The target was a PqqD family protein from Actinomycetaceae, and the binder was a nanobody (VHH) of 113 residues.

Target sequence: MFSRKKNTGGVEGLKLSPSVSVIEGEQGTVLFDARRGEYYQVNELGLLIVRALAEGEDFASIVNRIVAAYEVTPQTATEDVTNFLLQVKDLGVVE

Starting nanobody: DVQLQASGGGSVQAGGSLRLSCVASQNISIFTELGWYRQVPGSQRERVALIGKHLINYAGSVEGRFTISRDNAKNSIYLQMNNLKPEDSAVYYCRAVGDNVYWGQGTQVTVSS

This is the structural model for those sequences.
């Protein structure tokens, strides 16, 4: 049954790395990766995706949550989530 | 296929400013990440700044002095470099990550004391 879904371009099943924490401050929210010693500035949508991953939500649930929260098309939400997950996967923020 | 053209380098005295530009041959929305790297002879290219639609990162050595930005309408990213130091002298390369990794041609930045 897994082989019928071709939408996994490397982003399904990703989890937030246990080395990454969310730091909220007056200047905005950053992700801190303790393993790499790196900080990443994220906007509100990036933060929503990260928190959803930390809660164990799958790709489809994250997209649906963004569609509801931001009143964007499912296509736009899918592109945004996919591109963000590919970037943070490459950076090692998710695994 | 994908071409990146970096420009805006030059010579400036310490404390000065430069603005680098990188124009892509395709819509930059297709890339998961864009960024600037720099290289001095004899060293590996080092990351300077990264930008995605929802994420930005800077190397610690440039934090607070450099600003990366993007303009989707012009298929471009920029690096505003303020308070330049001699150690910022390098060839600067733009990089885009999509289906592959693409590099631009370098642009030389020279900062004299």
């Amino acid at each position: 049954m897994f082989s019928r879904k071709k939408n996994t371009g490397g982003v399904e099943g990703l989890k937030l790395s246990p080395s990454v924490s969310v730091i909220e401050g007056e200047q905005g929210t950053v992700l801190f990766d303790a393993r790499r010693g790196e900080y990443y500035q994220v906007n509100e949508l990036g933060l929503l995706i990260v928190r959803a991953l930390a809660e164990g939500e799958d790709f489809a649930s994250i997209v649906n949550r963004i569609v509801a929260a931001y009143e964007v098309t499912p296509q736009t939400a899918t592109e945004d989530v996919t591109n963000f997950l590919l970037q943070v996967k490459d950076l090692g923020v998710v695994e | 296929d994908v071409q990146l053209q970096a420009s805006g380098g030059g010579s400036v005295q310490a404390g000065g400013s430069l603005r680098l530009s990188c124009v892509a041959s395709q819509n930059i929305s297709i890339f998961t990440e864009l960024g600037w790297y720099r290289q001095v002879p004899g060293s590996q290219r080092e990351r300077v700044a990264l930008i995605g639609k929802h994420l930005i990162n800077y190397a610690g050595s440039v934090e607070g002095r450099f600003t990366i930005s993007r303009d989707n309408a012009k298929n471009s990213i920029y690096l505003q470099m303020n308070n330049l130091k001699p150690e910022d002298s390098a060839v600067y390369y733009c990089r885009a990550v999509g289906d592959n990794v693409y590099w631009g041609q370098g642009t030389q930045v020279t900062v004299s004391s």

Residues are numbered sequentially along each chain, not by an antibody scheme. The site on the target comprised a strand from E38 to V42, the loop residue N43, and helical surfaces spanning L45 to I49 and D80 to L91. Every structure and binding outcome here came from prediction, and none was measured.

At the start, the nanobody relied mostly on its second hypervariable loop, CDR2. Its H54, I56 and N57 hydrogen-bonded to the target's backbone at N43, Q41 and Y39, respectively, while its L55 lay among target Y40, V42, F84, Q87 and L91. Salt bridges joined binder K53 to target D80, and binder framework residue R47 to target E38. From CDR1, T32 and E33 met target N83 and Q87. A script chose the mutations, and each candidate was built on and compared with the reference, meaning the best design so far.

With H54R in CDR2, predicted affinity for the target fell sharply. The histidine had hydrogen-bonded to target N43, in addition to pairing backbones with it, and had rested against target L45 and F84. With arginine, the complex could not be modelled reliably, so there were no new contacts to interpret. A positive charge may have been poorly suited to those nonpolar neighbours.

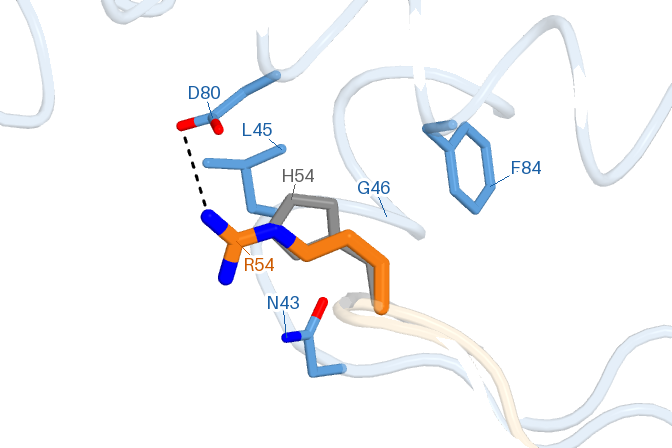
H54R is shown with target N43, L45, G46, D80 and F84, with the old side chain in gray, the new one in orange and target residues in blue. These views use one predicted model apiece and draw its polar contacts as dashes; the discussion ignores those that don't recur across predictions.

In the next model, G52D in CDR2 rendered the binder far less sticky toward the target. The glycine had only grazed target Q87, and the aspartate version had no dependable placement. Glycine has no side chain and tolerates unusual backbone angles, so it can matter to a loop even when it touches little.

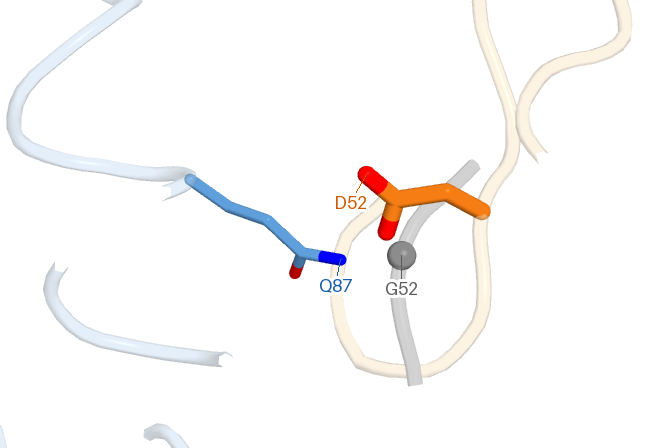
G52D is shown beside target Q87.

The prediction for E33L in CDR1 placed it far below the reference. The glutamate had lain against target Q87 and hydrogen-bonded to it, although it also sat near the like charge of target D90. Leucine removed that charge but gave no trustworthy complex. Its side chain cannot form hydrogen bonds, and that loss plausibly outweighed any relief from repulsion.

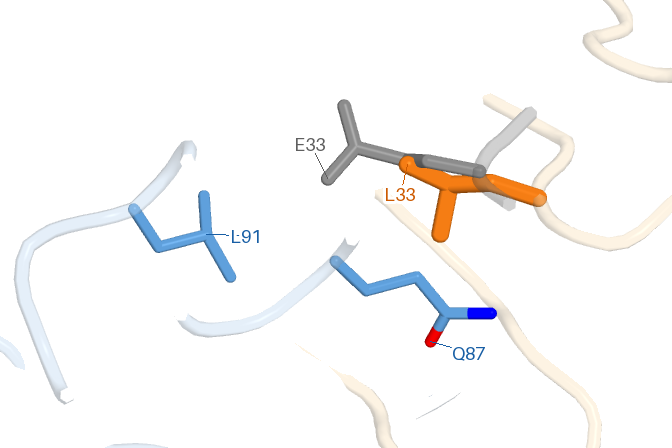
E33L is shown with target Q87 and L91.

With I56Y in CDR2, affinity was expected to drop steeply. The backbone hydrogen bond to target Q41 survived, and the tyrosine added packing against the same residue. Next door, however, binder L55 lost its packing with target Q87. The larger ring may have shifted the loop, though these modest contact changes did not fully explain so large a drop.

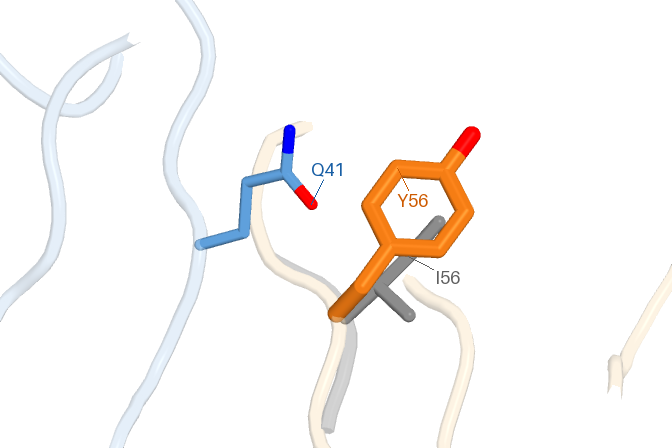
I56Y is shown beside target Q41.

As modelled, G52R made the binder much less sticky. Where glycine had hardly reached the target, arginine formed a salt bridge with D90, hydrogen-bonded to the backbone of Q87, and leaned on Q87 and L91. Binder Y58 and E63 also gained contacts with target Y39. Yet binder E33 lost its hold on target Q87, and binder K53 lost its backbone hydrogen bond to target N43. Together with G52D, this suggested that adding a side chain here disturbed the surrounding interface, whichever charge it carried.

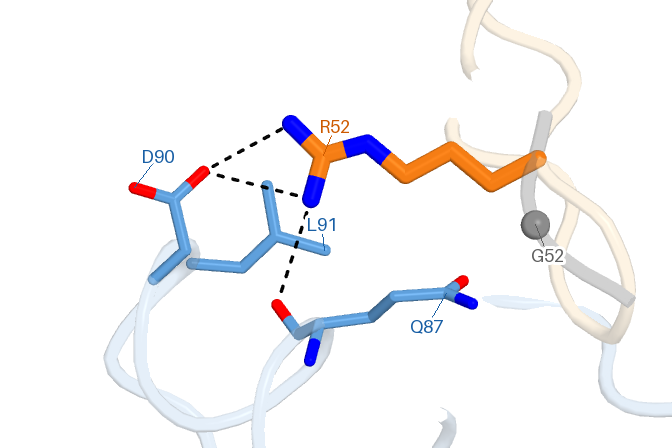
G52R is shown with target Q87, D90 and L91.

The prediction for H54M put it above the reference, and this candidate replaced the starting design. Methionine gave up the histidine's extra hydrogen bond to target N43 but kept the backbone pairing and the packing with target N43, L45 and F84. It also reached target G46, I49 and D80, while binder I56 settled against target Q41. A flexible, uncharged chain probably followed this largely nonpolar pocket better than a rigid ring could.

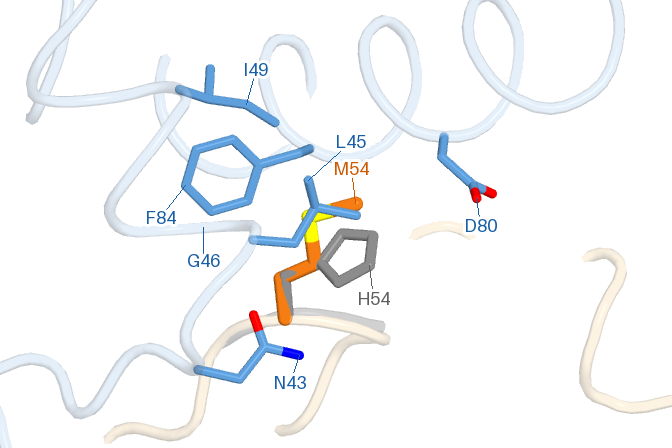
H54M is shown among target N43, L45, G46, I49, D80 and F84.

When M54F was combined with V101D in CDR3, computed affinity decreased greatly. Phenylalanine kept the backbone bond to target N43 but did not reach target G46 or I49, and binder I56 no longer packed against target Q41. Binder position 101 had no lasting contact with the target as either valine or aspartate. A poorly fitting ring was one possible cause, but the effects of the two mutations could not be separated.

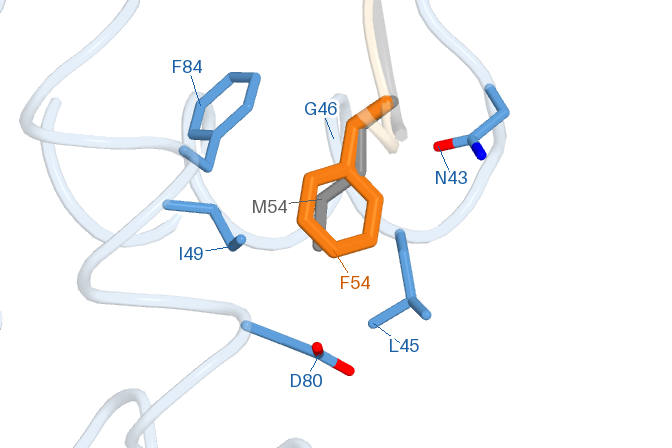
M54F is shown among target N43, L45, G46, I49, D80 and F84.

Together, L50S and M54L in CDR2 left the modelled binder far less sticky. Binder position 50 traded a glancing contact with target L91 for one with target Q87, and leucine at 54 fell short of target I49 and D80. Binder E33 lost its hydrogen bond and packing with target Q87, and binder I56 its packing with target Q41. Packing gained by binder K53 on target D80, and by binder E63 on target Y39, evidently did not compensate.

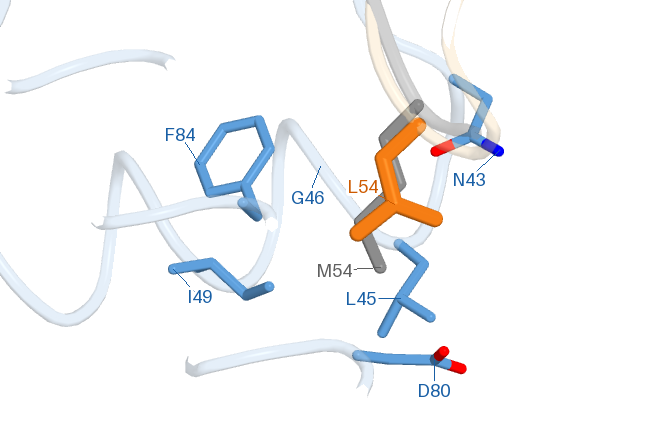
M54L is shown among target N43, L45, G46, I49, D80 and F84.

On its own, M54L was predicted to rank below the reference. Leucine again missed target I49 and D80, and binder I56 again lost its packing with target Q41. Being nonpolar was apparently not enough, since the shorter, branched chain lacked methionine's reach. The decline was milder than for the pair, which suggested that L50S had done additional harm, perhaps by unsettling binder E33.

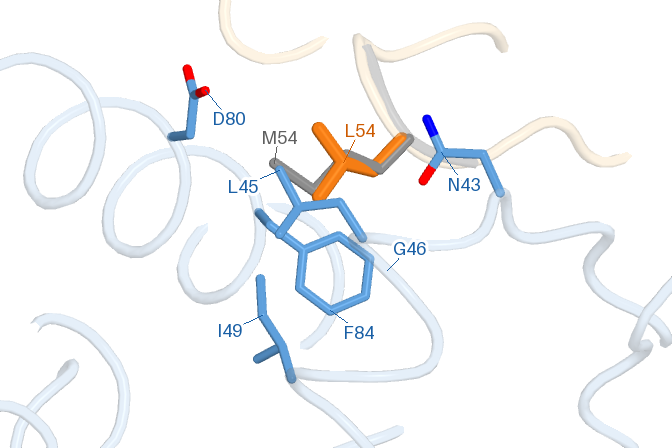
M54L alone is shown with target N43, L45, G46, I49, D80 and F84.

With T32I in CDR1 and Y58I in CDR2, predicted affinity increased, and both mutations joined H54M in the new reference. Threonine had rested only on target N83, whereas isoleucine extended along the helix to L86 and Q87. At binder position 58, the tyrosine's faint contacts with target E38 and Q41 disappeared. Broader nonpolar packing at 32 was the more visible explanation, but neither mutation was tested alone.

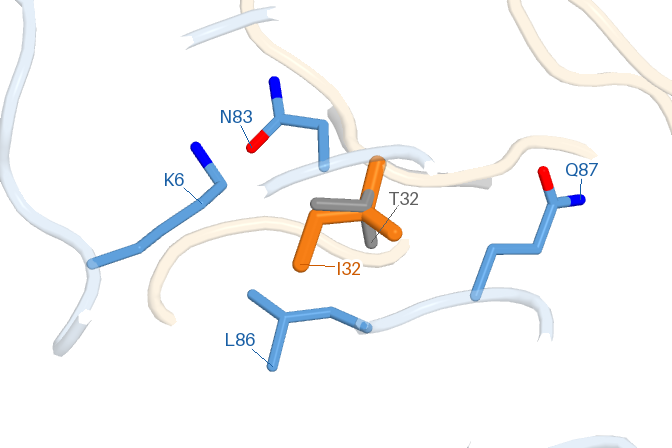
T32I is shown with target K6, N83, L86 and Q87.

In the model, M54Y rendered the binder much less sticky toward the target. Tyrosine added a hydrogen bond to target D80 but gave up target G46 and I49, and binder I32 lost its packing with target Q87. As a single mutation, it gave cleaner evidence that a bulky ring suited this pocket poorly, even when the ring brought a new polar contact.

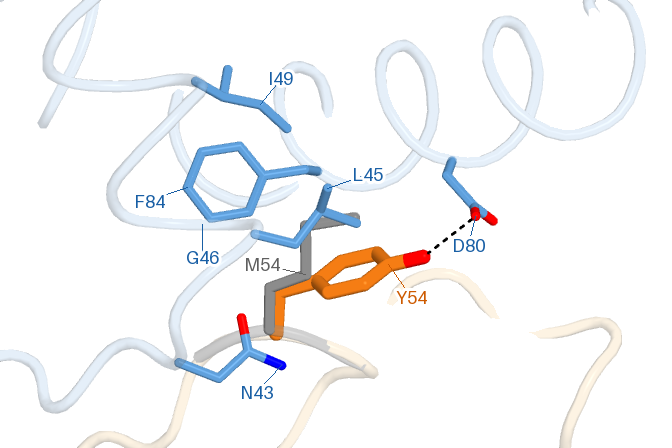
M54Y is shown among target N43, L45, G46, I49, D80 and F84.

The prediction for I30D in CDR1 together with M54W placed the candidate far below the reference. Neither residue at binder position 30 held a consistent contact with the target. Tryptophan kept all of methionine's partners and added target V81, so the contacts did not explain the result. Crowding by the large ring or an effect of the new charge on CDR1 could have been responsible.

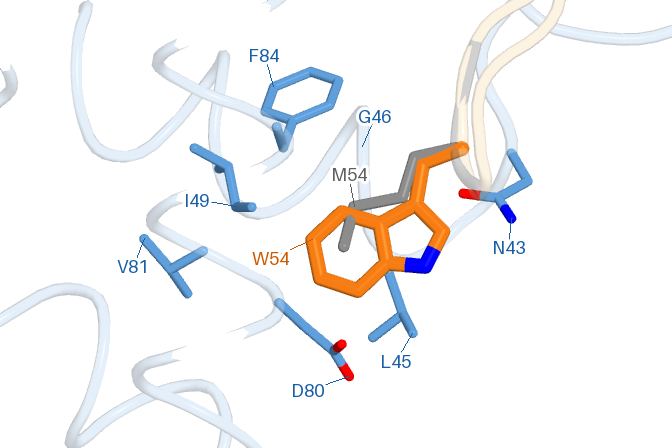
M54W is shown among target N43, L45, G46, I49, D80, V81 and F84.

With E33G, affinity for the target was expected to decrease. Glycine only brushed target Q87, losing the glutamate's hydrogen bond and packing, and binder L55 also stopped packing against that residue. Both leucine and glycine had now fared worse here, which pointed to the value of a polar side chain long enough to engage target Q87.

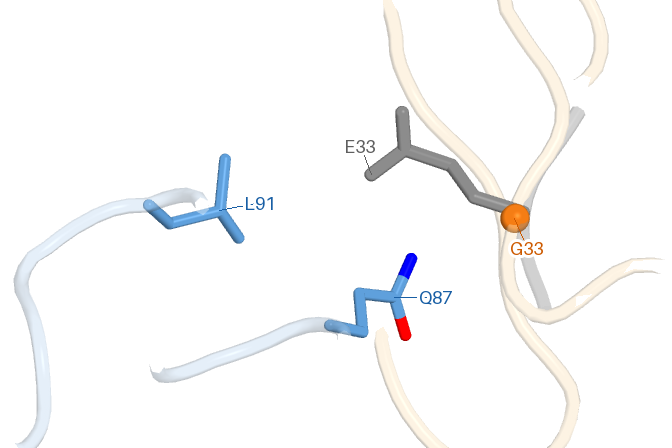
E33G is shown with target Q87 and L91.

I32N made the binder far less sticky in the prediction. Asparagine retained target N83 but let go of L86 and Q87, and binder L55 lost its packing with target Q87 as well. Asparagine is polar, like the original threonine, and it covered the same small patch. This supported the inference that a nonpolar side chain at 32 mattered, although it left the contribution of Y58I unknown.

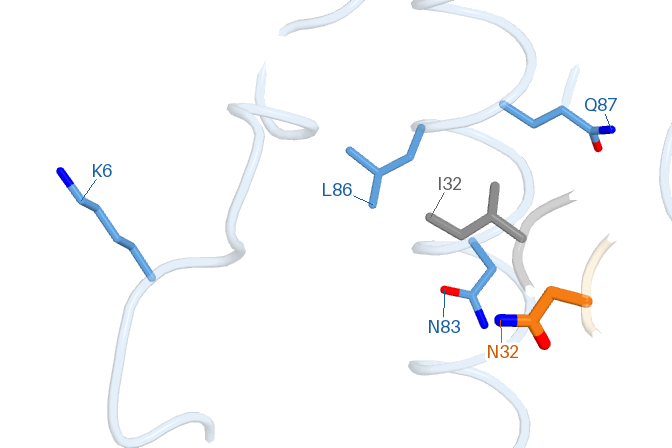
I32N is shown with target K6, N83, L86 and Q87.

The computed ranking of F31L in CDR1 put it above the reference, so the mutation was carried forward. Phenylalanine had made no stable contact, and leucine only skimmed target N83. The clearer changes were elsewhere: the backbone of binder I30 gained a hydrogen bond to target N83, and binder K53 regained the packing with target D80 seen at the start. The smaller side chain may have let CDR1 settle closer to the helix.

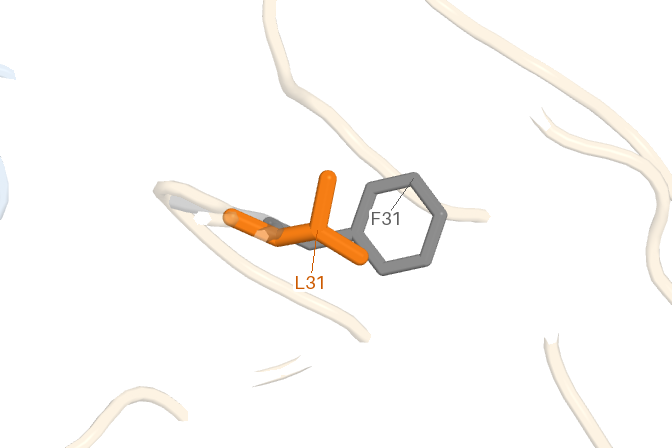
F31L is shown, with no target residue close enough to be drawn.

With L31Q, predicted affinity went down. Glutamine lost the leucine's light touch on target N83, a change too small to explain much by itself. A moderately sized nonpolar residue may have supported the loop's shape better than either a polar chain or the original ring.

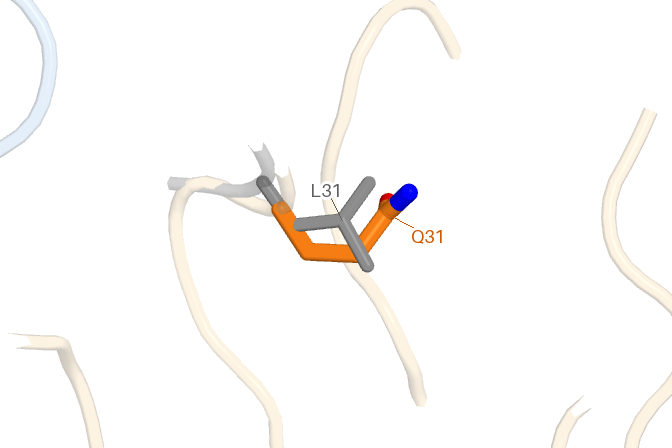
L31Q is shown, with no target residue near enough to appear.

In the calculation, M54K left the binder far less sticky toward the target. Methionine had fitted among target L45, I49 and F84, whereas lysine yielded no reliable arrangement of the complex. Lysine is also long and unbranched, so its charge was the likely problem. As with arginine, the nearby negative charge of target D80 did not appear to make the pocket hospitable.

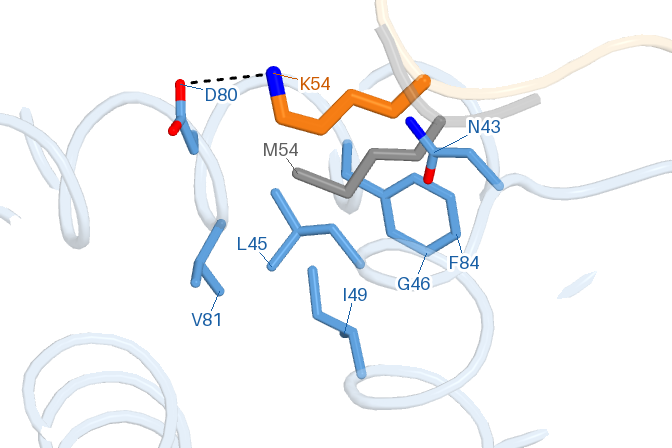
M54K is shown among target N43, L45, G46, I49, D80, V81 and F84.

The prediction for I30V placed it about level with the reference, which therefore kept its isoleucine. Both residues hydrogen-bonded to target N83 through the binder's backbone, which probably explained why trimming one carbon from the side chain made little difference.

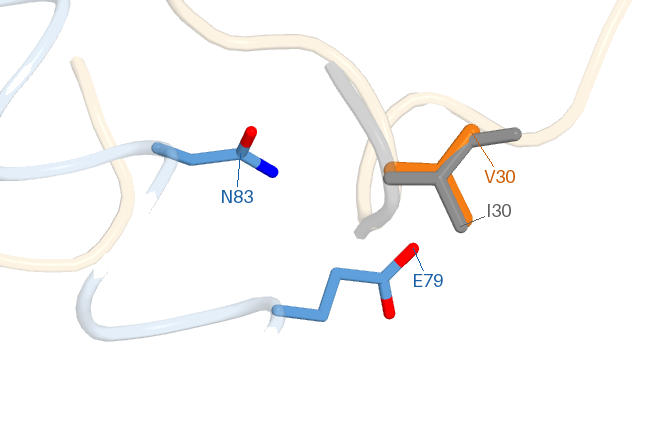
I30V is shown with target E79 and N83.

The best design overall carried F31L, T32I, H54M and Y58I. It was predicted to bind far better than the starting nanobody, and its interface was modelled with confidence.

Final nanobody: DVQLQASGGGSVQAGGSLRLSCVASQNISILIELGWYRQVPGSQRERVALIGKMLINIAGSVEGRFTISRDNAKNSIYLQMNNLKPEDSAVYYCRAVGDNVYWGQGTQVTVSS

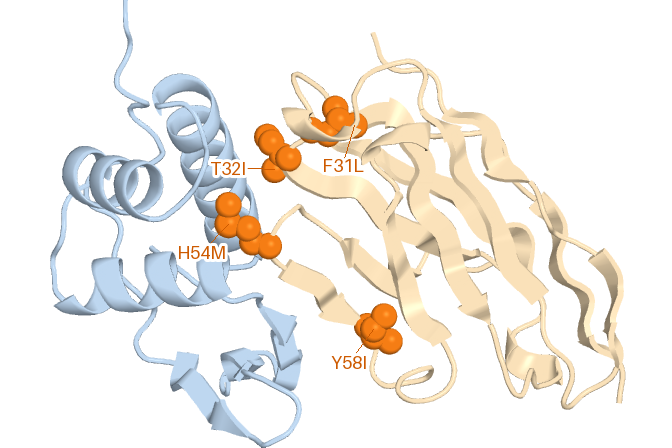
The whole final complex is shown with the target in pale blue, the binder in pale orange and the side chains that differ from the start as orange spheres.

Taken together, the predictions favored a binder that ran CDR2 along the target's strand and set nonpolar side chains against its helices. Binder M54 and I56 paired backbones with target N43 and Q41, and binder N57 hydrogen-bonded to target E38 and Y39. Binder L55 occupied the patch around target Y40, V42, F84 and L91, while binder R47 and K53 supplied positive charges for target E38 and D80. R47, K53, L55 and N57 were never varied, so their importance rested on contacts alone.

Among the binder positions tested, the predictions favored a slender, flexible, uncharged methionine at 54, reaching to target I49. In CDR1 they favored nonpolar isoleucine at 32 against target L86, hydrogen-bonding glutamate at 33 against target Q87, and leucine at 31, with either isoleucine or valine at 30. They argued against charges, rings or branching at 54, polar residues at 31 or 32, charged replacements for G52, tyrosine at 56, and probably serine at 50. Extra contacts were not enough by themselves, particularly when they cost the binder its existing contacts with target Q87.